Interviewer: The target is a bacterial response regulatory domain-containing protein.

Target sequence: MFKILIVDPNDPFRRSLKKVLVNRFPFVDIREASDGSQGSAMVPDFSPNLIFLEMHLPSESGLDLARHIKIDHPDIIIVILTSYDLPEYQAAAKQSGVEHLVPKDDWTGEDMIALVQTILTDLNVKDQSLQDQHQPQGHSL

Starting binder sequence: NKKRKKKILKRLKRKARKLLKKIKEFLKKGYKLDDDEENDFDFEFYAIESNYEKYVKGDEEMDRLLFEIKEEFELLLRRR

Designer: Every structure and binding outcome here comes from computation rather than measurement.

Interviewer: The first step is L12V, in the binder's first helix. What happens?

Designer: Predicted binding is reduced. Leu12 rests against the target's Asp105, and the shorter valine hardly reaches it. Elsewhere, binder Glu53 loses its hydrogen bond to target Asn10. We keep the starting design.

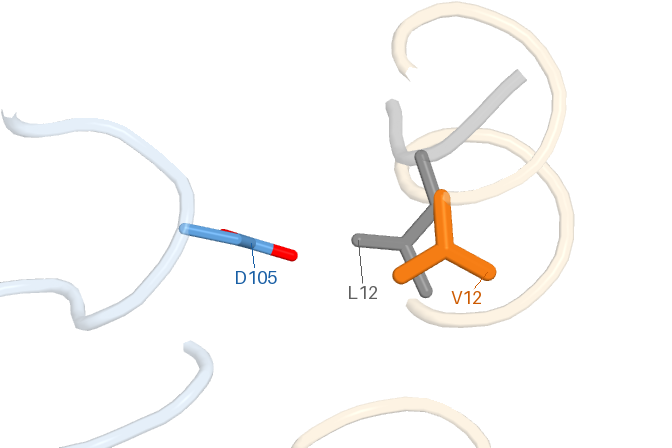
L12V beside target Asp105, with the old side chain gray, the new one orange and target residues blue. In every panel, a dashed line is a polar contact in that particular model; the description keeps to bonds found in a majority of the models.

Interviewer: What about D36E, in the second helix?

Designer: This improves predicted binding and becomes the current lead. Asp36 hydrogen-bonds to the target's Asn23, whereas glutamate, one carbon longer, forms a salt bridge with target Arg24. That pairing seems to outweigh having the target's negative Glu110 nearby.

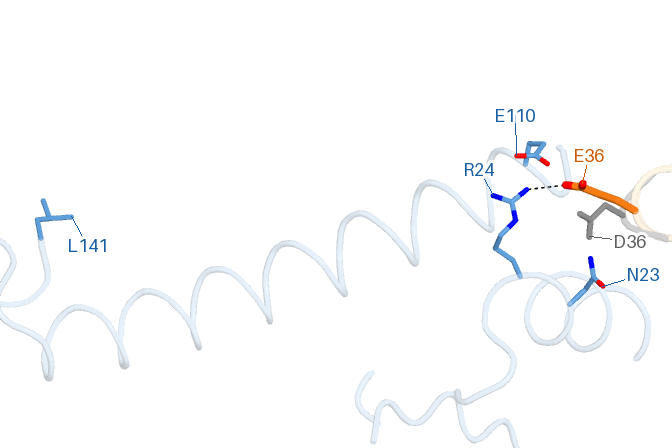
D36E with target Asn23, Arg24 and Glu110.

Interviewer: How does Y46S+A47M fare?

Designer: Predicted binding is sharply reduced, and no reliable bound arrangement emerges. In the current lead, Tyr46 covers the target's Pro12, Phe13 and Ser16, while Ala47 fits against its Phe13 and Lys104. Losing the ring could leave a gap, and methionine could crowd a tight spot, but the effects can't be separated.

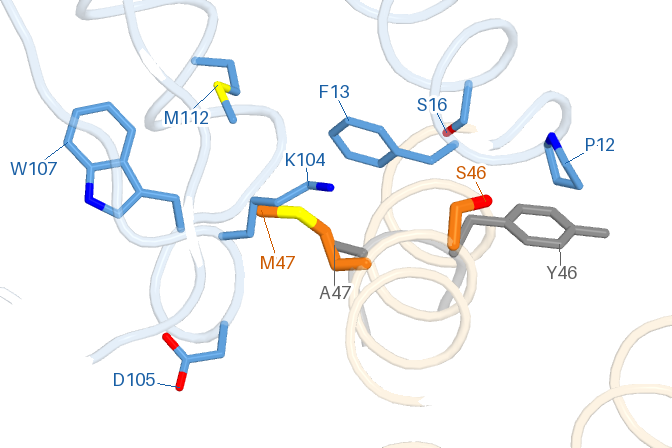
Y46S+A47M with target Pro12, Phe13, Ser16 and Lys104.

Interviewer: And E36L+N51H?

Designer: Predicted binding is greatly reduced, again with no trustworthy placement of the binder. Leucine cannot form Glu36's salt bridge to target Arg24. Histidine is bulkier than Asn51, which nestles against the target's Ser83 and Lys104 and hydrogen-bonds to its Asp105. Either mutation could be responsible.

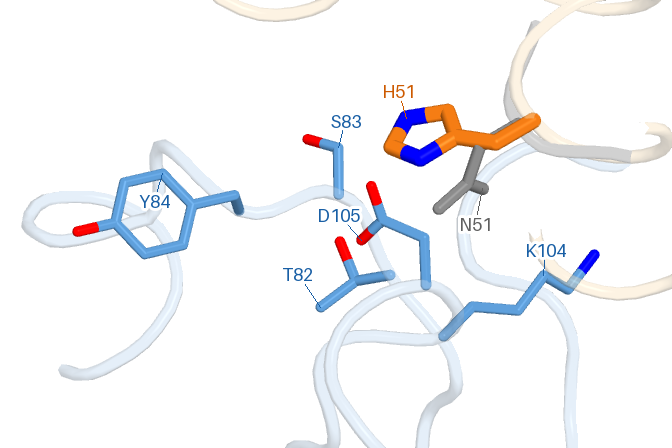
N51H with target Ser83, Lys104 and Asp105.

Interviewer: What comes of L12T+Y55M?

Designer: The pair reduces predicted binding. Thr12, like valine, only grazes target Asp105. Binder Tyr55 hydrogen-bonds to the target's Glu54 and lies against its His56, Ser83 and Tyr84, while methionine finds no stable contact. Binder Lys54 trades its hydrogen bond to the His56 backbone for a salt bridge with target Glu54, and Asn51 gains a hydrogen bond to Ser83, but these apparently don't compensate.

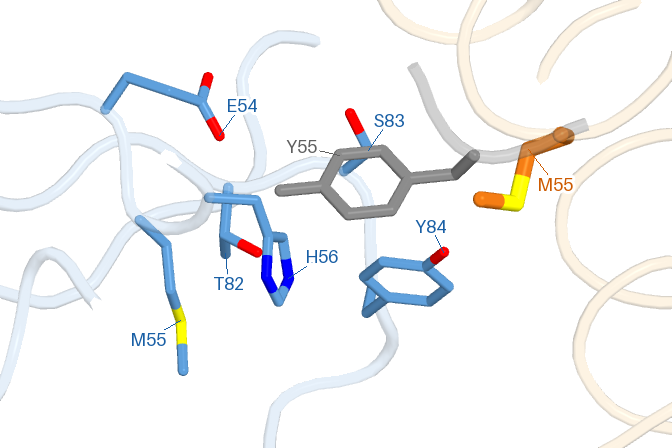
Y55M with target Glu54, His56, Ser83 and Tyr84.

Interviewer: What does K54Q do?

Designer: Predicted binding is essentially unchanged. Glutamine preserves the hydrogen bond to the backbone of target His56, and leans on that residue instead of target Glu54. The positive charge therefore looks dispensable, though the current lead keeps its lysine.

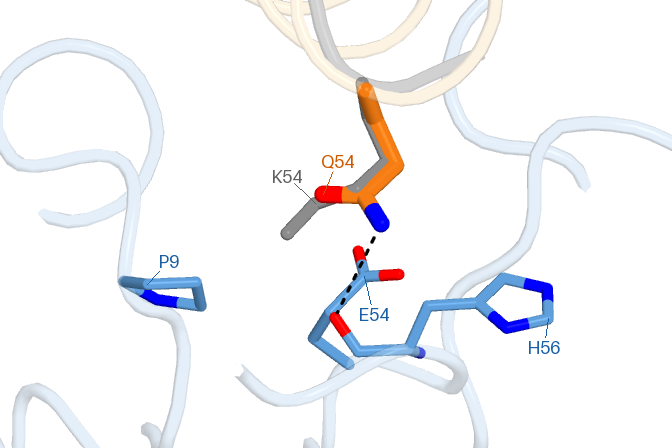
K54Q with target Glu54 and His56.

Interviewer: Then N51D+K54N?

Designer: Here predicted binding is reduced. Asp51 still touches the target's Ser83 and Lys104 and hydrogen-bonds to the Asp105 backbone, but it brings negative charge close to target Glu54 and Asp105. The shorter Asn54 touches His56 without the backbone hydrogen bond. Binder Lys15 also loses its bond to the Asp105 backbone, and Glu36 its salt bridge. Repulsion is a plausible cause, though not an isolated one.

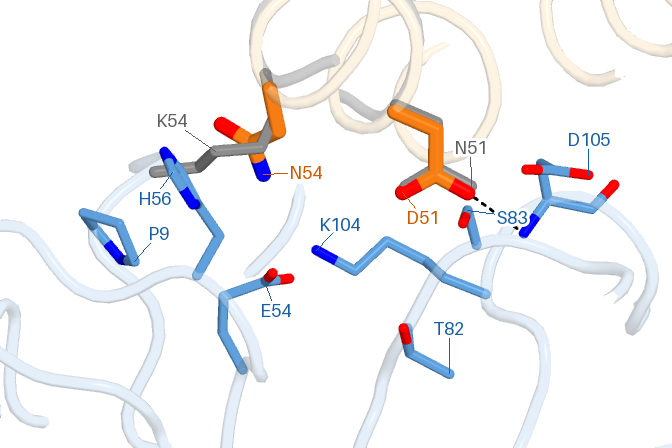
N51D+K54N with target Glu54, His56, Ser83, Lys104 and Asp105.

Interviewer: How about D42I, in the second helix?

Designer: It reduces predicted binding by a large margin. Aspartate and isoleucine both merely brush the target's Ser16, so the contacts don't explain the loss.

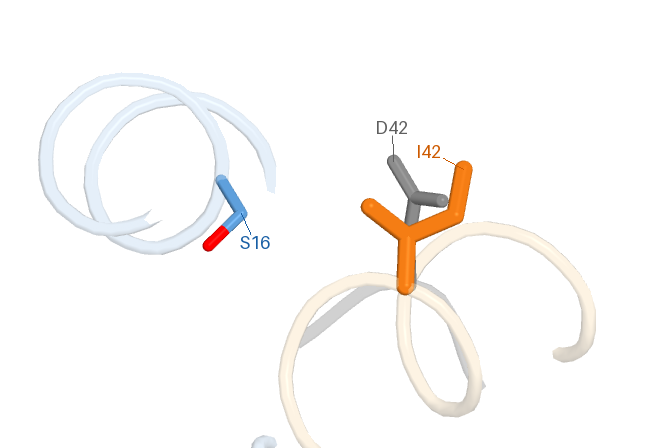
D42I beside target Ser16.

Interviewer: What happens with N51F?

Designer: Predicted binding is heavily reduced, leaving no dependable model of the complex. Phenylalanine can't supply asparagine's hydrogen bond to target Asp105, and its ring is probably too large for the space by Ser83 and Lys104. This mutation stands alone, so position 51 is sensitive in its own right, which fits the earlier histidine result.

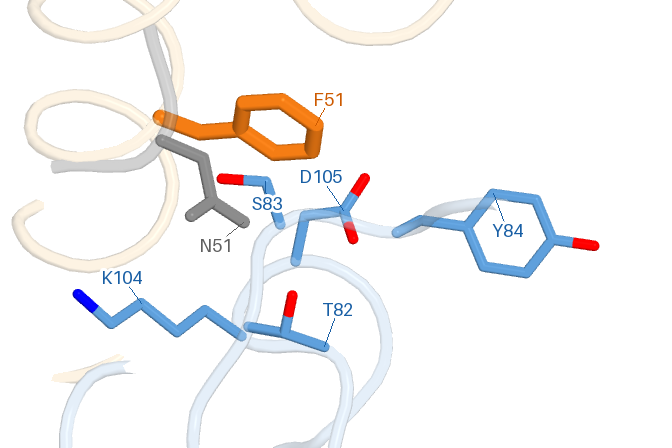
N51F with target Ser83, Lys104 and Asp105.

Interviewer: And R4L, near the start of the first helix?

Designer: That leaves predicted binding about unchanged. Arg4 lies against the target's Tyr84 and forms a salt bridge with its Glu88. Leucine gives up the bridge but touches both Tyr84 and Leu86, perhaps an even trade of charge pairing for hydrophobic contact. Arg4 stays.

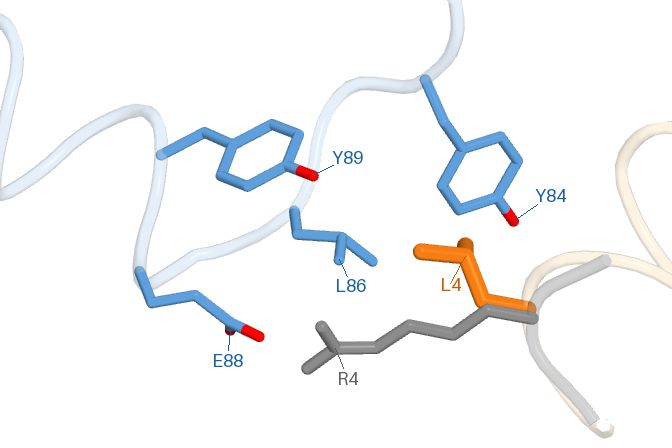
R4L with target Tyr84, Leu86 and Glu88.

Interviewer: Where does K15N+D42E take us?

Designer: Predicted binding is improved, and both mutations enter the current lead. Asn15 keeps lysine's hydrogen bond to the backbone of target Asp105 and replaces the salt bridge to Asp106 with hydrogen bonds to both aspartates. Glu42 reaches the target's Lys19 for a new salt bridge. Binder Glu44 also settles against target Thr108, while Ser50 slips off target Phe13. Either mutation, or both, may supply the gain.

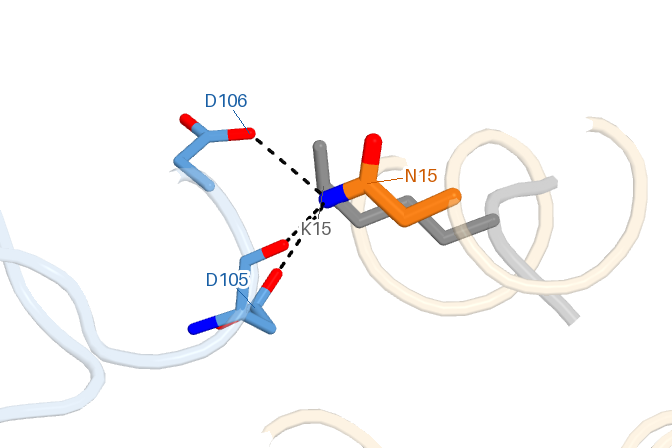
K15N with target Asp105 and Asp106.

Interviewer: What is the result of I8L+N51S?

Designer: This pair improves predicted binding and is carried forward. Leu8 keeps isoleucine's contact with the target's Tyr84 and adds Ser83. Ser51 gives up asparagine's contacts with target Thr82 and Lys104, but hydrogen-bonds to both Ser83 and Asp105. Binder Tyr55 gains a hydrogen bond to His56, although Asn15 loses its bond to the Asp105 side chain and Ala47 leaves Lys104. A small, neutral, polar residue appears to suit position 51, but Leu8 may share the credit.

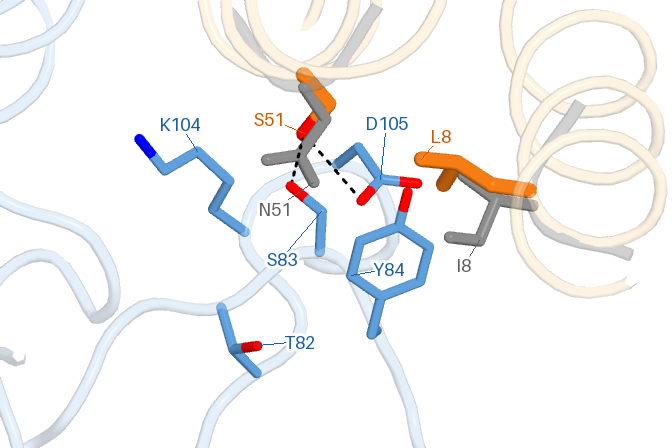
I8L+N51S with target Ser83, Tyr84, Lys104 and Asp105.

Interviewer: Next is E42D+Y46R. What does it do?

Designer: Predicted binding is strongly reduced. Back as aspartate, residue 42 loses the salt bridge to target Lys19. Arg46 still touches the target's Pro12 and Phe13, and adds Ser16, but a flexible, charged side chain is probably a poor substitute for an aromatic ring on that hydrophobic patch.

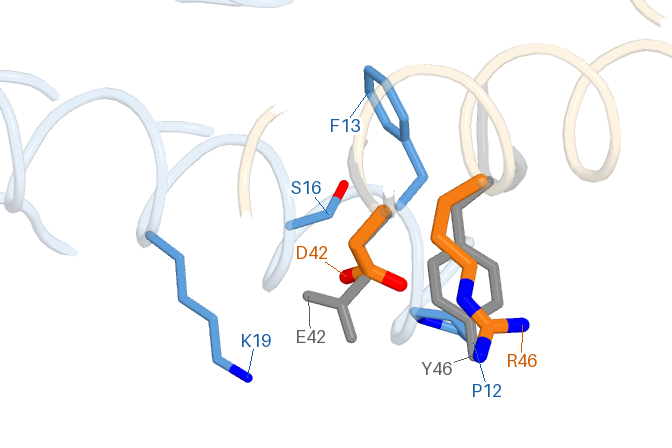
E42D+Y46R with target Pro12, Phe13, Ser16 and Lys19.

Interviewer: And K5F+N15D, both in the first helix?

Designer: They leave predicted binding much reduced. Phe5 makes contact with the target's Tyr84, which lysine scarcely reaches. But Asp15 loses asparagine's hydrogen bonds and sets a negative charge beside target Asp105 and Asp106. Binder Ser51 also loses its bond to Asp105, and Arg11 its contact with Asp106. Repulsion from this acidic loop is the likelier explanation, though Phe5 isn't tested alone.

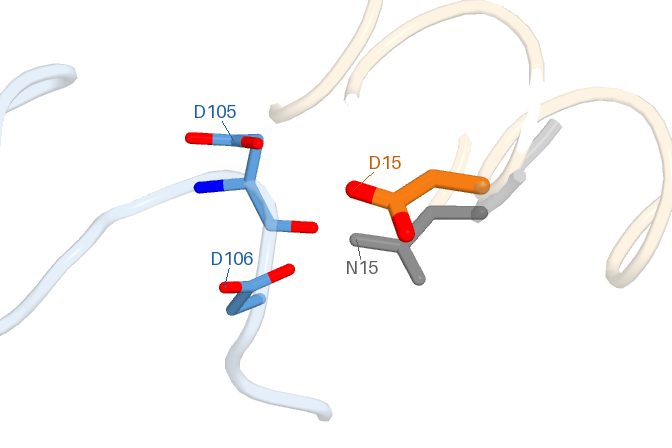
N15D with target Asp105 and Asp106.

Interviewer: What about E42D+E44P?

Designer: Predicted binding is reduced. This time Asp42 holds the salt bridge to target Lys19, and binder Glu38 forms one too, while Tyr46 picks up target Ser16. Pro44, however, loses glutamate's contact with target Thr108, and proline tends to disrupt a helix, so it is the more likely cause. The drop is smaller than with E42D+Y46R, which hints that Arg46 does harm of its own.

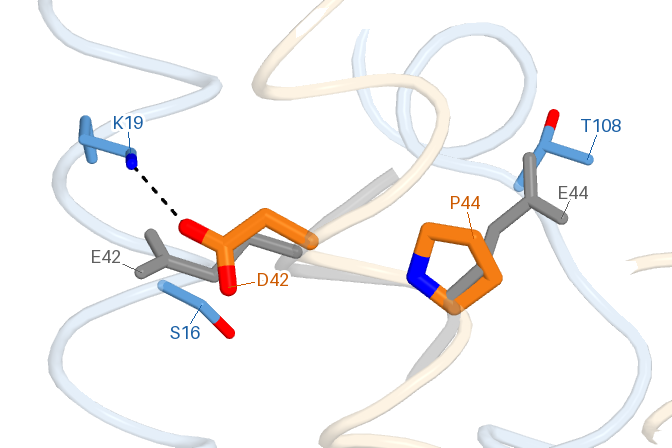
E42D+E44P with target Ser16, Lys19 and Thr108.

Interviewer: How does I48Y+Y55G turn out?

Designer: The combination reduces predicted binding. Tyr48 rests on the target's Asp105, which isoleucine hardly meets. Gly55 offers a backbone hydrogen bond to target Tyr84, but loses the ring's packing against His56, Ser83 and Tyr84 and its hydrogen bond to His56. As with methionine, removing Tyr55 probably costs more than is gained elsewhere.

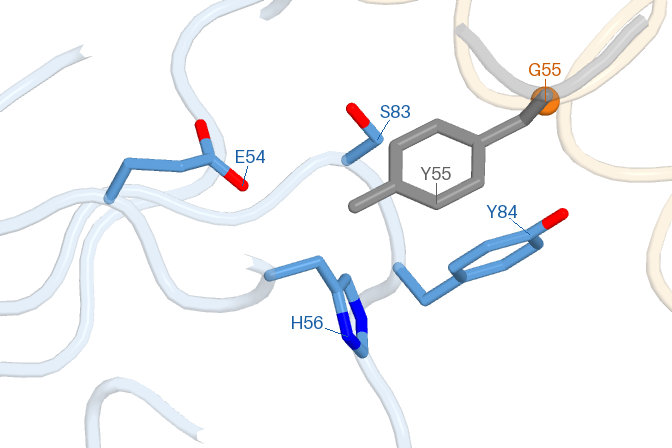
Y55G with target His56, Ser83 and Tyr84.

Interviewer: Which design is best overall?

Designer: The current lead, carrying I8L+K15N+D36E+D42E+N51S. Its predicted binding is greatly improved over the start, and its interface is modelled with confidence.

Final binder sequence: NKKRKKKLLKRLKRNARKLLKKIKEFLKKGYKLDDEEENDFEFEFYAIESSYEKYVKGDEEMDRLLFEIKEEFELLLRRR

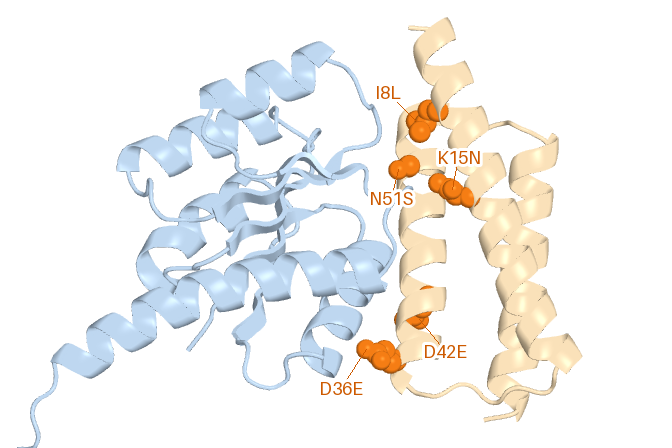
The final complex, with the target pale blue, the binder pale orange and side chains that differ from the start as orange spheres.

Interviewer: So what does this target want from a binder?

Designer: The predictions favor a second helix that presents aromatic rings. Binder Phe43, never mutated here, sits among the target's Phe13, Ser16, Leu17, Val20, Thr108, Gly109 and Met112. Tyr46 covers Pro12 and Phe13, with little Ala47 beside it, and Tyr55 lies against His56, Ser83 and Tyr84. On the first helix, leucines at 8 and 12 meet target Tyr84 and Asp105.

Around the target's acidic Asp105 and Asp106, they favor positive or neutral hydrogen-bonding partners: binder Arg11, Asn15 and a small Ser51. Across from target Arg24 and Lys19, they favor glutamates at binder positions 36 and 42. Position 4 tolerates leucine, and position 54 glutamine.

They disfavor negative charge at 15 or 51, rings at 51, shorter side chains at 12, isoleucine at 42, proline at 44 and the loss of either tyrosine. Only the warnings about Val12, Ile42 and Phe51 rest on single mutations; the others are inferred from pairs.